# Designing a nanobody against a DUF465 domain-containing protein

The target is a DUF465 domain-containing protein from Desulfovibrionales.

Target sequence: MEQYELDLITKYGDQDPQIKELWEEHLSLERELERFANKPFLSPQEESQMKEIKKRKLAGKSKLQDLLEEYRKREA

Starting nanobody, numbered sequentially rather than by an antibody scheme: QVQLVESGGGLVQAGDSLTLSCAASGRTSSIKYLGWFRQHPGKEREFVASINAKSGSTYYADSVKGRFTISRDDVKNMVYLQMNSLKPEDTAVYYCAAKARIIDDGDIYYSNYWGQGTQVTVSS

Co-folded model of the target and the binder:
């Protein structure tokens, strides 16, 4: 996420439920990833979980970026 | 991102010793853990030994404790498995492994990397 996108989330996140929900999901997925930081090697199941987390983060970031671009256009 | 190449496998007799080597290259600063796994014919890979890249703490499977020793050379980016008192049941393909922390588009992920494997055969 770029800094201008974080600024828009800060500005509009409390008043737009879609932005808030997507941002909270992003933060939740970041916390899930922390569980793998100090673990030894990933099991096959954990490798699958990592792929799924990456897919969910990418999808959520894409939706969030589309919403933020609408707010960016309004400010132009 | 990380490349691993094993060497040192071969045919030995029960009771012999053998040292496996693994050369790591690429983004080696991203490595959090290094280790060895082995795969017996027709079975899944099983854990043998690991070393934490930061602390140097080592961990071993019960089946190899007291016989195998993992070590590393940080300058050369090498990891070693010293195998003593080898048994026929130690016969397997041995794989070097690394767990790495990856930064992709500002996000942190984790991945395993594997070598191609080296055959160790212990005859009775």
């Amino acid at each position: 996420m770029e800094q201008y996108e974080l600024d828009l989330i800060t500005k509009y996140g409390d008043q737009d439920p879609q932005i808030k929900e997507l941002w909270e999901e992003h933060l939740s997925l970041e916390r899930e990833l922390e569980r793998f930081a100090n673990k030894p090697f990933l099991s096959p199941q954990e490798e699958s979980q990592m792929k799924e987390i990456k897919k969910r983060k990418l999808a959520g970031k894409s939706k969030l970026q589309d919403l933020l671009e609408e707010y960016r256009k309004r400010e132009a | 991102q990380v490349q691993l190449v094993e060497s040192g496998g071969g045919l030995v007799q029960a009771g012999d010793s053998l040292t496996l080597s693994c050369a790591a290259s690429g983004r080696t600063s991203s490595i959090k853990y290094l280790g060895w796994f082995r795969q017996h014919p027709g079975k899944e890979r099983e854990f043998v030994a690991s070393i934490n890249a930061k602390s140097g703490s080592t961990y071993y499977a019960d089946s190899v404790k007291g016989r195998f020793t993992i070590s590393r050379d940080d300058v050369k980016n090498m990891v070693y498995l010293q195998m003593n008192s080898l048994k026929p049941e130690d016969t397997a393909v041995y794989y070097c492994a690394a767990k790495a922390r990856i930064i992709d588009d500002g996000d942190i992920y984790y991945s395993n990397y594997w070598g191609q494997g080296t055959q160790v055969t212990v005859s009775s």

All structures and binding effects here are predicted by computation, not measured in a laboratory.

## 1. K99R

The binder's K99, in CDR3, hydrogen-bonds to the backbone of target F36, A37 and K39 and lies against K39, P40 and F41. Introduced into this binder, K99R is a large predicted setback for binding.

No reliable pose emerges, and the starting design stays the parent. Arginine keeps the charge, but its broad, flat tip probably cannot fit where lysine's compact amine meets several backbone oxygens.

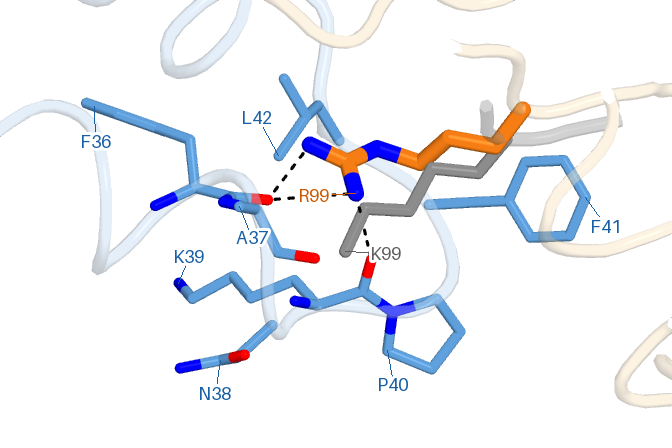
K99R beside target residues F36 to L42, with the old side chain gray, the new one orange and the target's residues blue. Throughout, dashed lines are the polar contacts of just the one model drawn; the text counts only contacts that most of the models share.

## 2. D105T + D107P

Both CDR3 aspartates form salt bridges with target K61. D107 also pairs with and rests against target K57, but sits near the like-charged E30. Taken together, the edits appear to strongly disfavor predicted binding.

The complex cannot be modelled with confidence, and the parent stands. Lost charge pairing or a loop constrained by proline could be responsible.

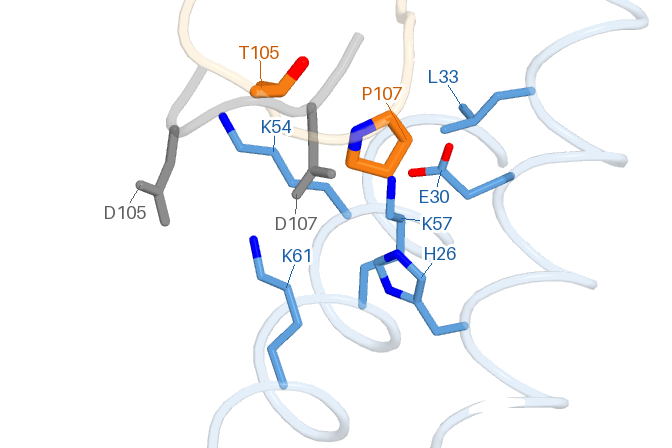
D105T + D107P laid onto the parent's pose, near target E30, K57 and K61.

## 3. Y33H + G35F

In CDR1, the binder's Y33 hydrogen-bonds to the backbone of target N38 and covers N38 through F41, while G35 only grazes F41. The computed verdict on this pair is severely detrimental.

The pose becomes uncertain, and neither edit is kept. Histidine may fall short of the tyrosine's hydrogen bond, or phenylalanine may crowd the target loop.

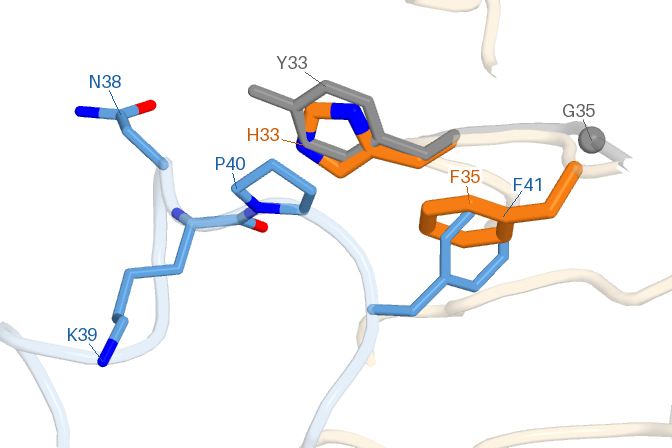
Y33H + G35F laid onto the parent's pose, beside target N38, K39, P40 and F41.

## 4. S50N + A97S

The binder's S50, in CDR2, brushes target F41, and its A97, at the base of CDR3, sits against the same ring. Modelled with the target, the variant is seemingly a much weaker binder.

It has no dependable pose and is dropped. Both edits add polar atoms near an aromatic ring that likely prefers a snug, nonpolar neighbor, though either could be at fault.

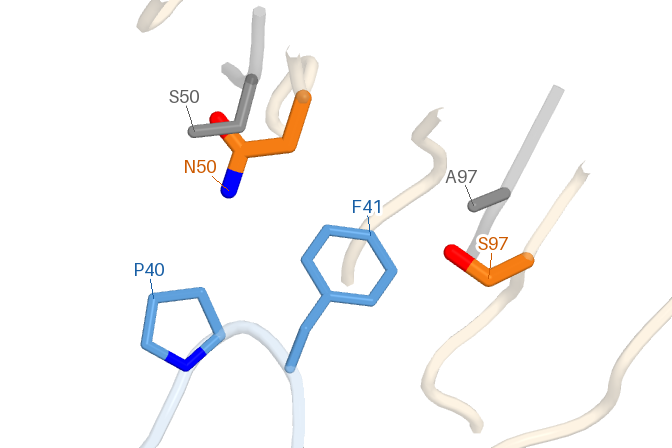
S50N + A97S near target P40 and F41.

## 5. K99R + I108T

K99 grips the target backbone at F36, A37 and K39, while the binder's I108, in CDR3, lightly touches target L33. I'd call this pair a heavy loser for predicted binding.

No convincing complex forms, so the parent stays. Since K99R alone has the same effect, we learn little about threonine at 108.

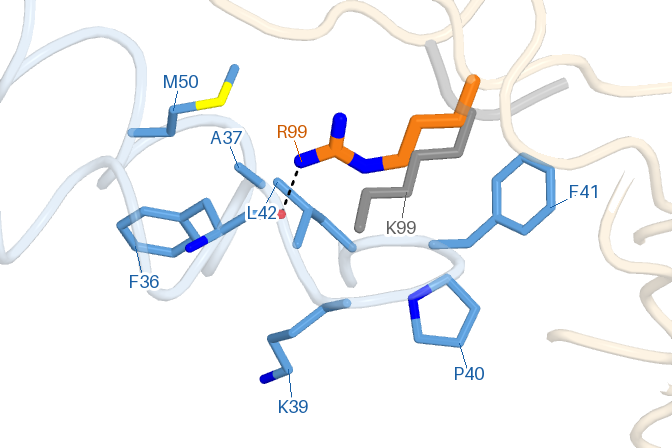
The K99R edit of this design, with target F36, A37, K39, P40 and F41.

## 6. I108N

Here the only edit is at the isoleucine that skims target L33. In this binder, I108N is a major setback for computed binding.

The model finds no trustworthy pose, and the edit is discarded. So faint a contact hardly explains the loss. A hydrophobic side chain here may help hold CDR3 in shape.

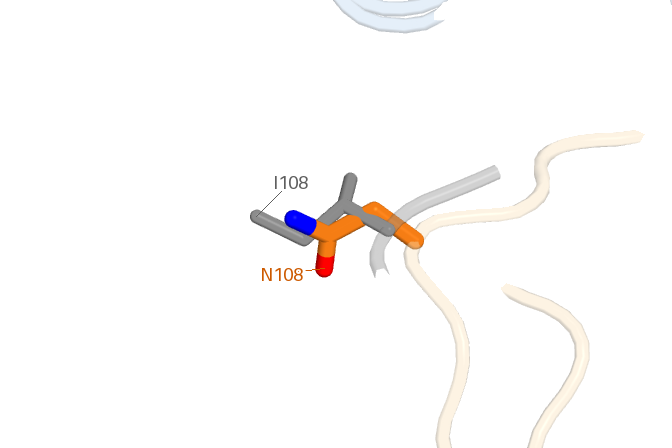
I108N, with no target residue close enough to be drawn.

## 7. D104E + D107V

The binder's D104 rests against target K54 and forms a salt bridge with it. D107 pairs with target K57 and K61, close to the acidic E30. Taken as a pair, the edits appear to favor predicted binding, and this design becomes the parent.

E104 keeps the K54 salt bridge. V107 gives up the aspartate's salt bridges and nestles against target K57 and L58. The backbone of binder I108 gains a hydrogen bond to K57, and binder Y110 takes over from Y109 in contacting target L33. Relief of the repulsion from E30, plus better nonpolar packing, is a plausible reason, although this design cannot separate the edits.

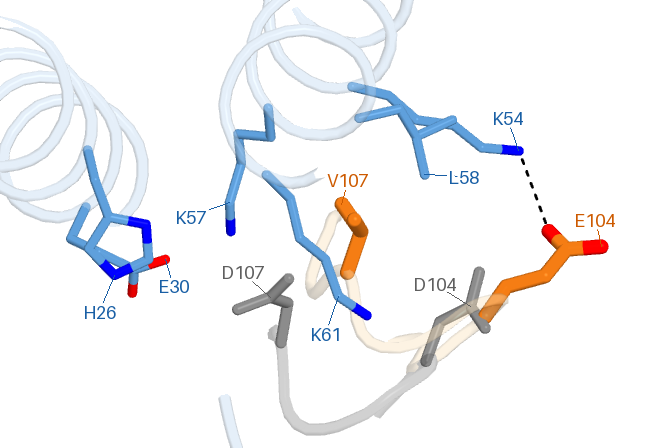
D104E + D107V among target E30, K54, K57, L58 and K61.

## 8. S55D + I108M

The binder's S55, in CDR2, has no lasting contact with the target, and I108 hydrogen-bonds to target K57 through its backbone. The computed verdict is beneficial, so both edits are carried into the new parent.

D55 also makes no steady contact. M108 keeps the backbone bond and settles against target L33, while binder N112 gains packing on target E47. Flexible methionine may reach L33 better while staying hydrophobic, as asparagine does not. Still, a contribution from D55 cannot be excluded.

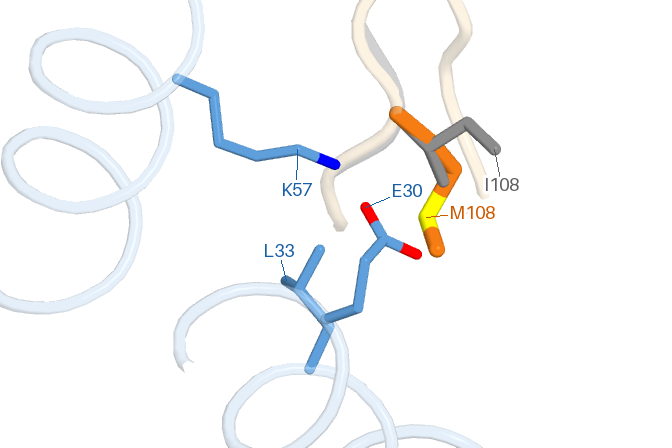
The I108M edit, with target E30, L33 and K57.

## 9. G35N

The binder's G35 has no side chain and makes only glancing contact with target F41. In the modelled complex, the G35N variant is seemingly a stronger binder, and it becomes the parent.

N35 hydrogen-bonds to the backbone of target P40. Framework residue W114 now meets target F41, although binder N112 loses its hydrogen bond to target E47. Asparagine seems small enough to fit and polar enough to satisfy the backbone, unlike the phenylalanine tried alongside Y33H.

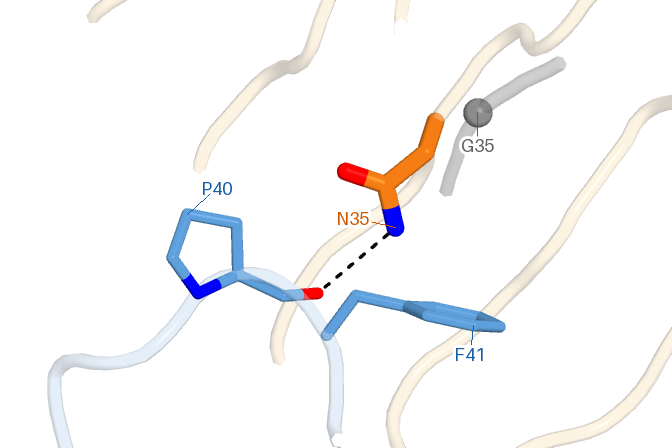
G35N beside target P40 and F41.

## 10. K99I + V107W

K99 supplies hydrogen bonds to the backbone of target F36, A37 and K39, and V107 lies against target K57 and L58. I'd call the combination a loser for predicted binding by a wide margin, and the parent is unchanged.

I99 touches target P40, F41 and L42, but its side chain cannot hydrogen-bond. W107 contacts target H26, K57 and K61 while losing L58, and binder K32 picks up a bond to the backbone of target A37. Losing the lysine's bonds is a likely cost, though tryptophan's bulk may also matter.

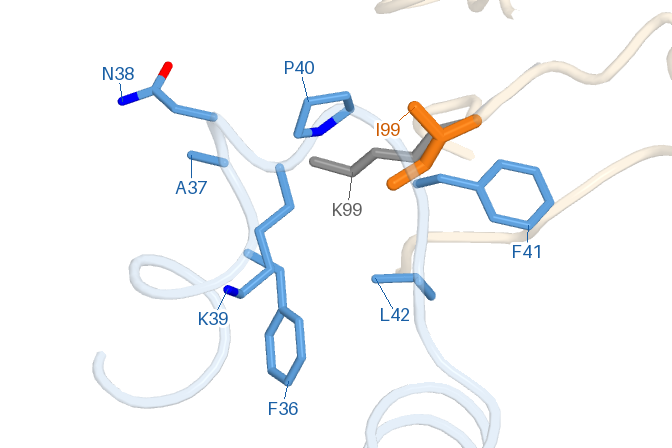
The K99I edit, with target residues F36 to L42.

## 11. E104D

The binder's E104 forms a salt bridge with target K54, and this edit restores the starting residue. Introduced into the parent, E104D is predicted to be a neutral change, so E104 stays.

D104 keeps the salt bridge, and binder Y109 adds a hydrogen bond to K54. A flexible lysine can presumably meet either acid. This suggests that D107V supplied most of the gain in design 7.

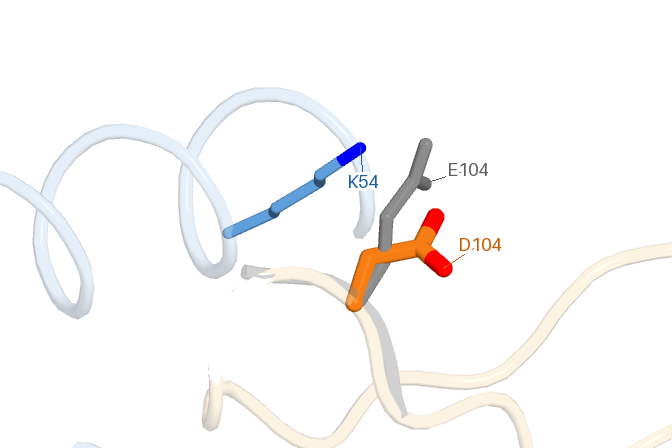
E104D beside target K54.

## 12. K99R + I102V

K99 binds the backbone where the target's helix runs into its loop, whereas I102, also in CDR3, makes no persistent target contact. Together, the edits appear to sharply disfavor computed binding.

No credible pose is found, and both are dropped. Arginine is the likelier cause, given design 1.

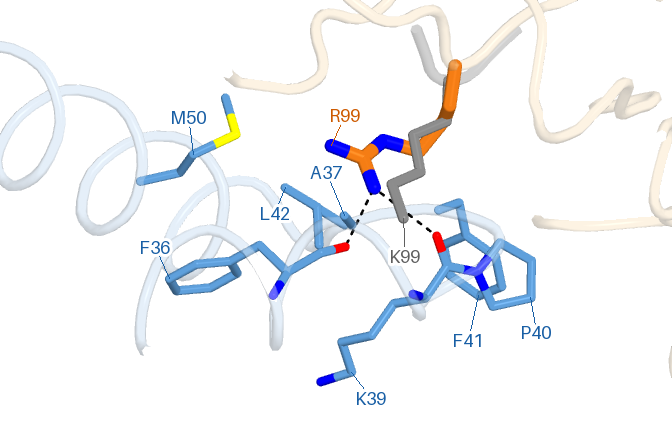
The K99R edit, shown with target F36, A37, K39, P40, F41 and L42.

## 13. K99R + E104D

These edits change the binder's lysine at target F36, A37 and K39 and its glutamate at target K54. The predicted verdict is strongly detrimental.

The binder has no well-defined placement, and the parent remains. E104D alone is neutral in this parent, which points to K99R.

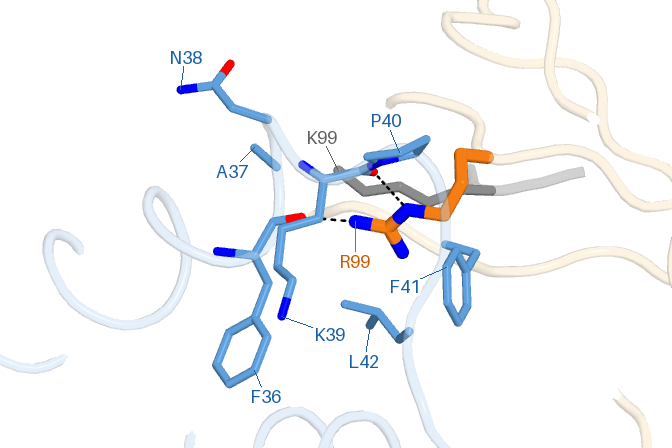
The K99R edit next to the target stretch from F36 to L42.

## 14. K32N + E104D

The binder's K32, in CDR1, has no steady partner on the target, while E104 pairs with target K54. Modelled in complex, this variant seemingly binds about as well as the parent, which is retained.

N32 just reaches target A37, binder N35 gains packing on target P40, and D104 now only brushes K54. The salt bridge may be worth little, or the small new contacts may offset its loss.

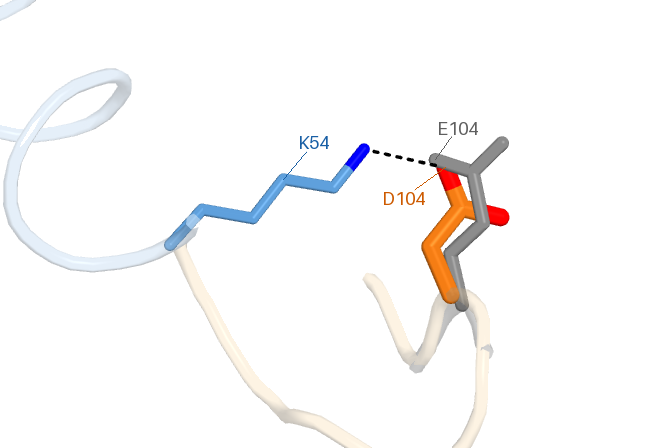
The E104D edit of this design, with target K54.

## 15. K99R

The lysine that bonds to the backbone of target F36, A37 and K39 is now replaced alone in the current parent. I'd call K99R a decisive loser for predicted binding.

Again there is no reliable pose, and the lysine stays. The gains elsewhere do not rescue arginine, which suggests that this site demands a particular shape as well as a charge.

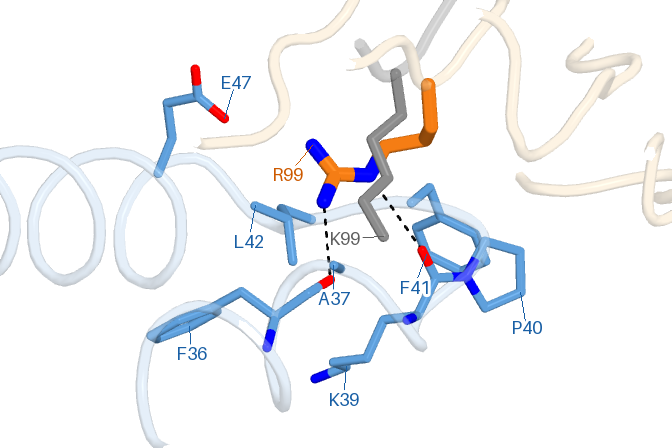
K99R with target F36, A37, K39, P40, F41, L42 and E47.

## 16. Y110V + S111Q

In CDR3, the binder's Y110 spans target L33, F36, A37 and M50, and S111 grazes target L42. Introduced together, the edits are a large predicted setback and are not kept.

V110 touches L33, L42 and M50 but loses F36 and A37, and Q111 has no stable contact. Binder K99 gains contact with L42, and N112 regains its hydrogen bond to target E47. Valine is probably too small to cover this hydrophobic patch, though glutamine's share is unknown.

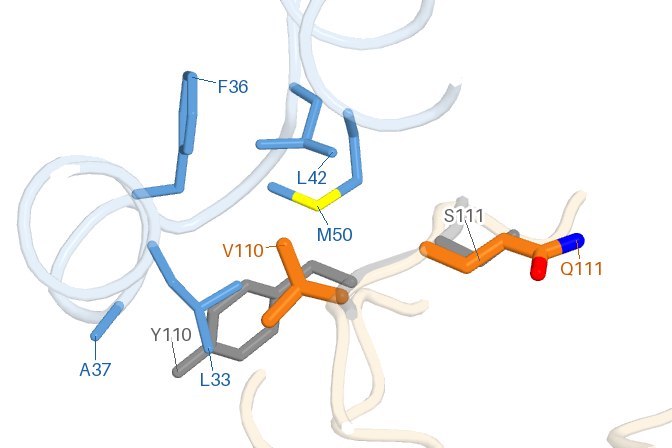
Y110V + S111Q with target L33, F36, A37, L42 and M50.

## What this target wants from a binder

The best design overall is design 9, carrying G35N + S55D + D104E + D107V + I108M. It is predicted to bind far better than the start, with a confidently modelled interface.

Final sequence: QVQLVESGGGLVQAGDSLTLSCAASGRTSSIKYLNWFRQHPGKEREFVASINAKDGSTYYADSVKGRFTISRDDVKNMVYLQMNSLKPEDTAVYYCAAKARIIEDGVMYYSNYWGQGTQVTVSS

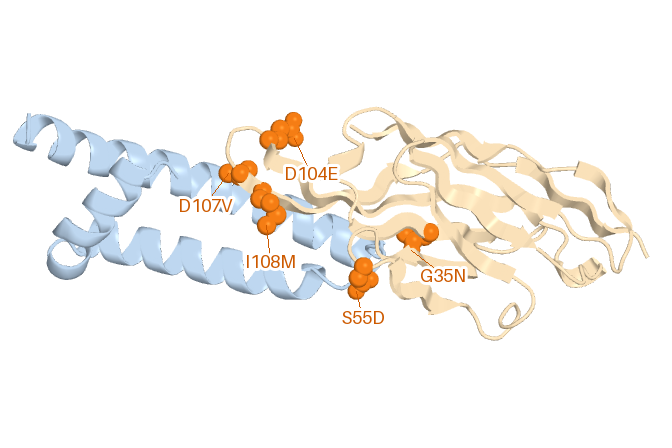
The whole final complex, with the target pale blue, the binder pale orange and the side chains that differ from the start as orange spheres.

Around the target loop from N38 to L42, the predictions favor precise hydrogen bonds to the backbone. The binder needs lysine at 99 and benefits from asparagine at 35, with Y33 and N112 adding further bonds. Its F37, small A97 and W114 surround the ring of target F41.

On the target's helices, the predictions favor nonpolar coverage. Aromatic Y110 spans target L33, F36, A37 and M50, and Y109 lies on M50 and K54. The binder does well with hydrophobic methionine at 108 and compact, uncharged valine at 107, against target K57 and L58. Either acid serves at 104, opposite target K54, while D105 ends up bonding to target K61 through its backbone.

The predictions argue most clearly against arginine at 99 and asparagine at 108, and probably against an acid at 107, near target E30. Shrinking Y110, replacing Y33, putting isoleucine at 99, adding bulk at 35, changing 50 or 97 to a more polar residue, and placing proline or tryptophan at 107 also look risky, but each was tried only alongside another edit.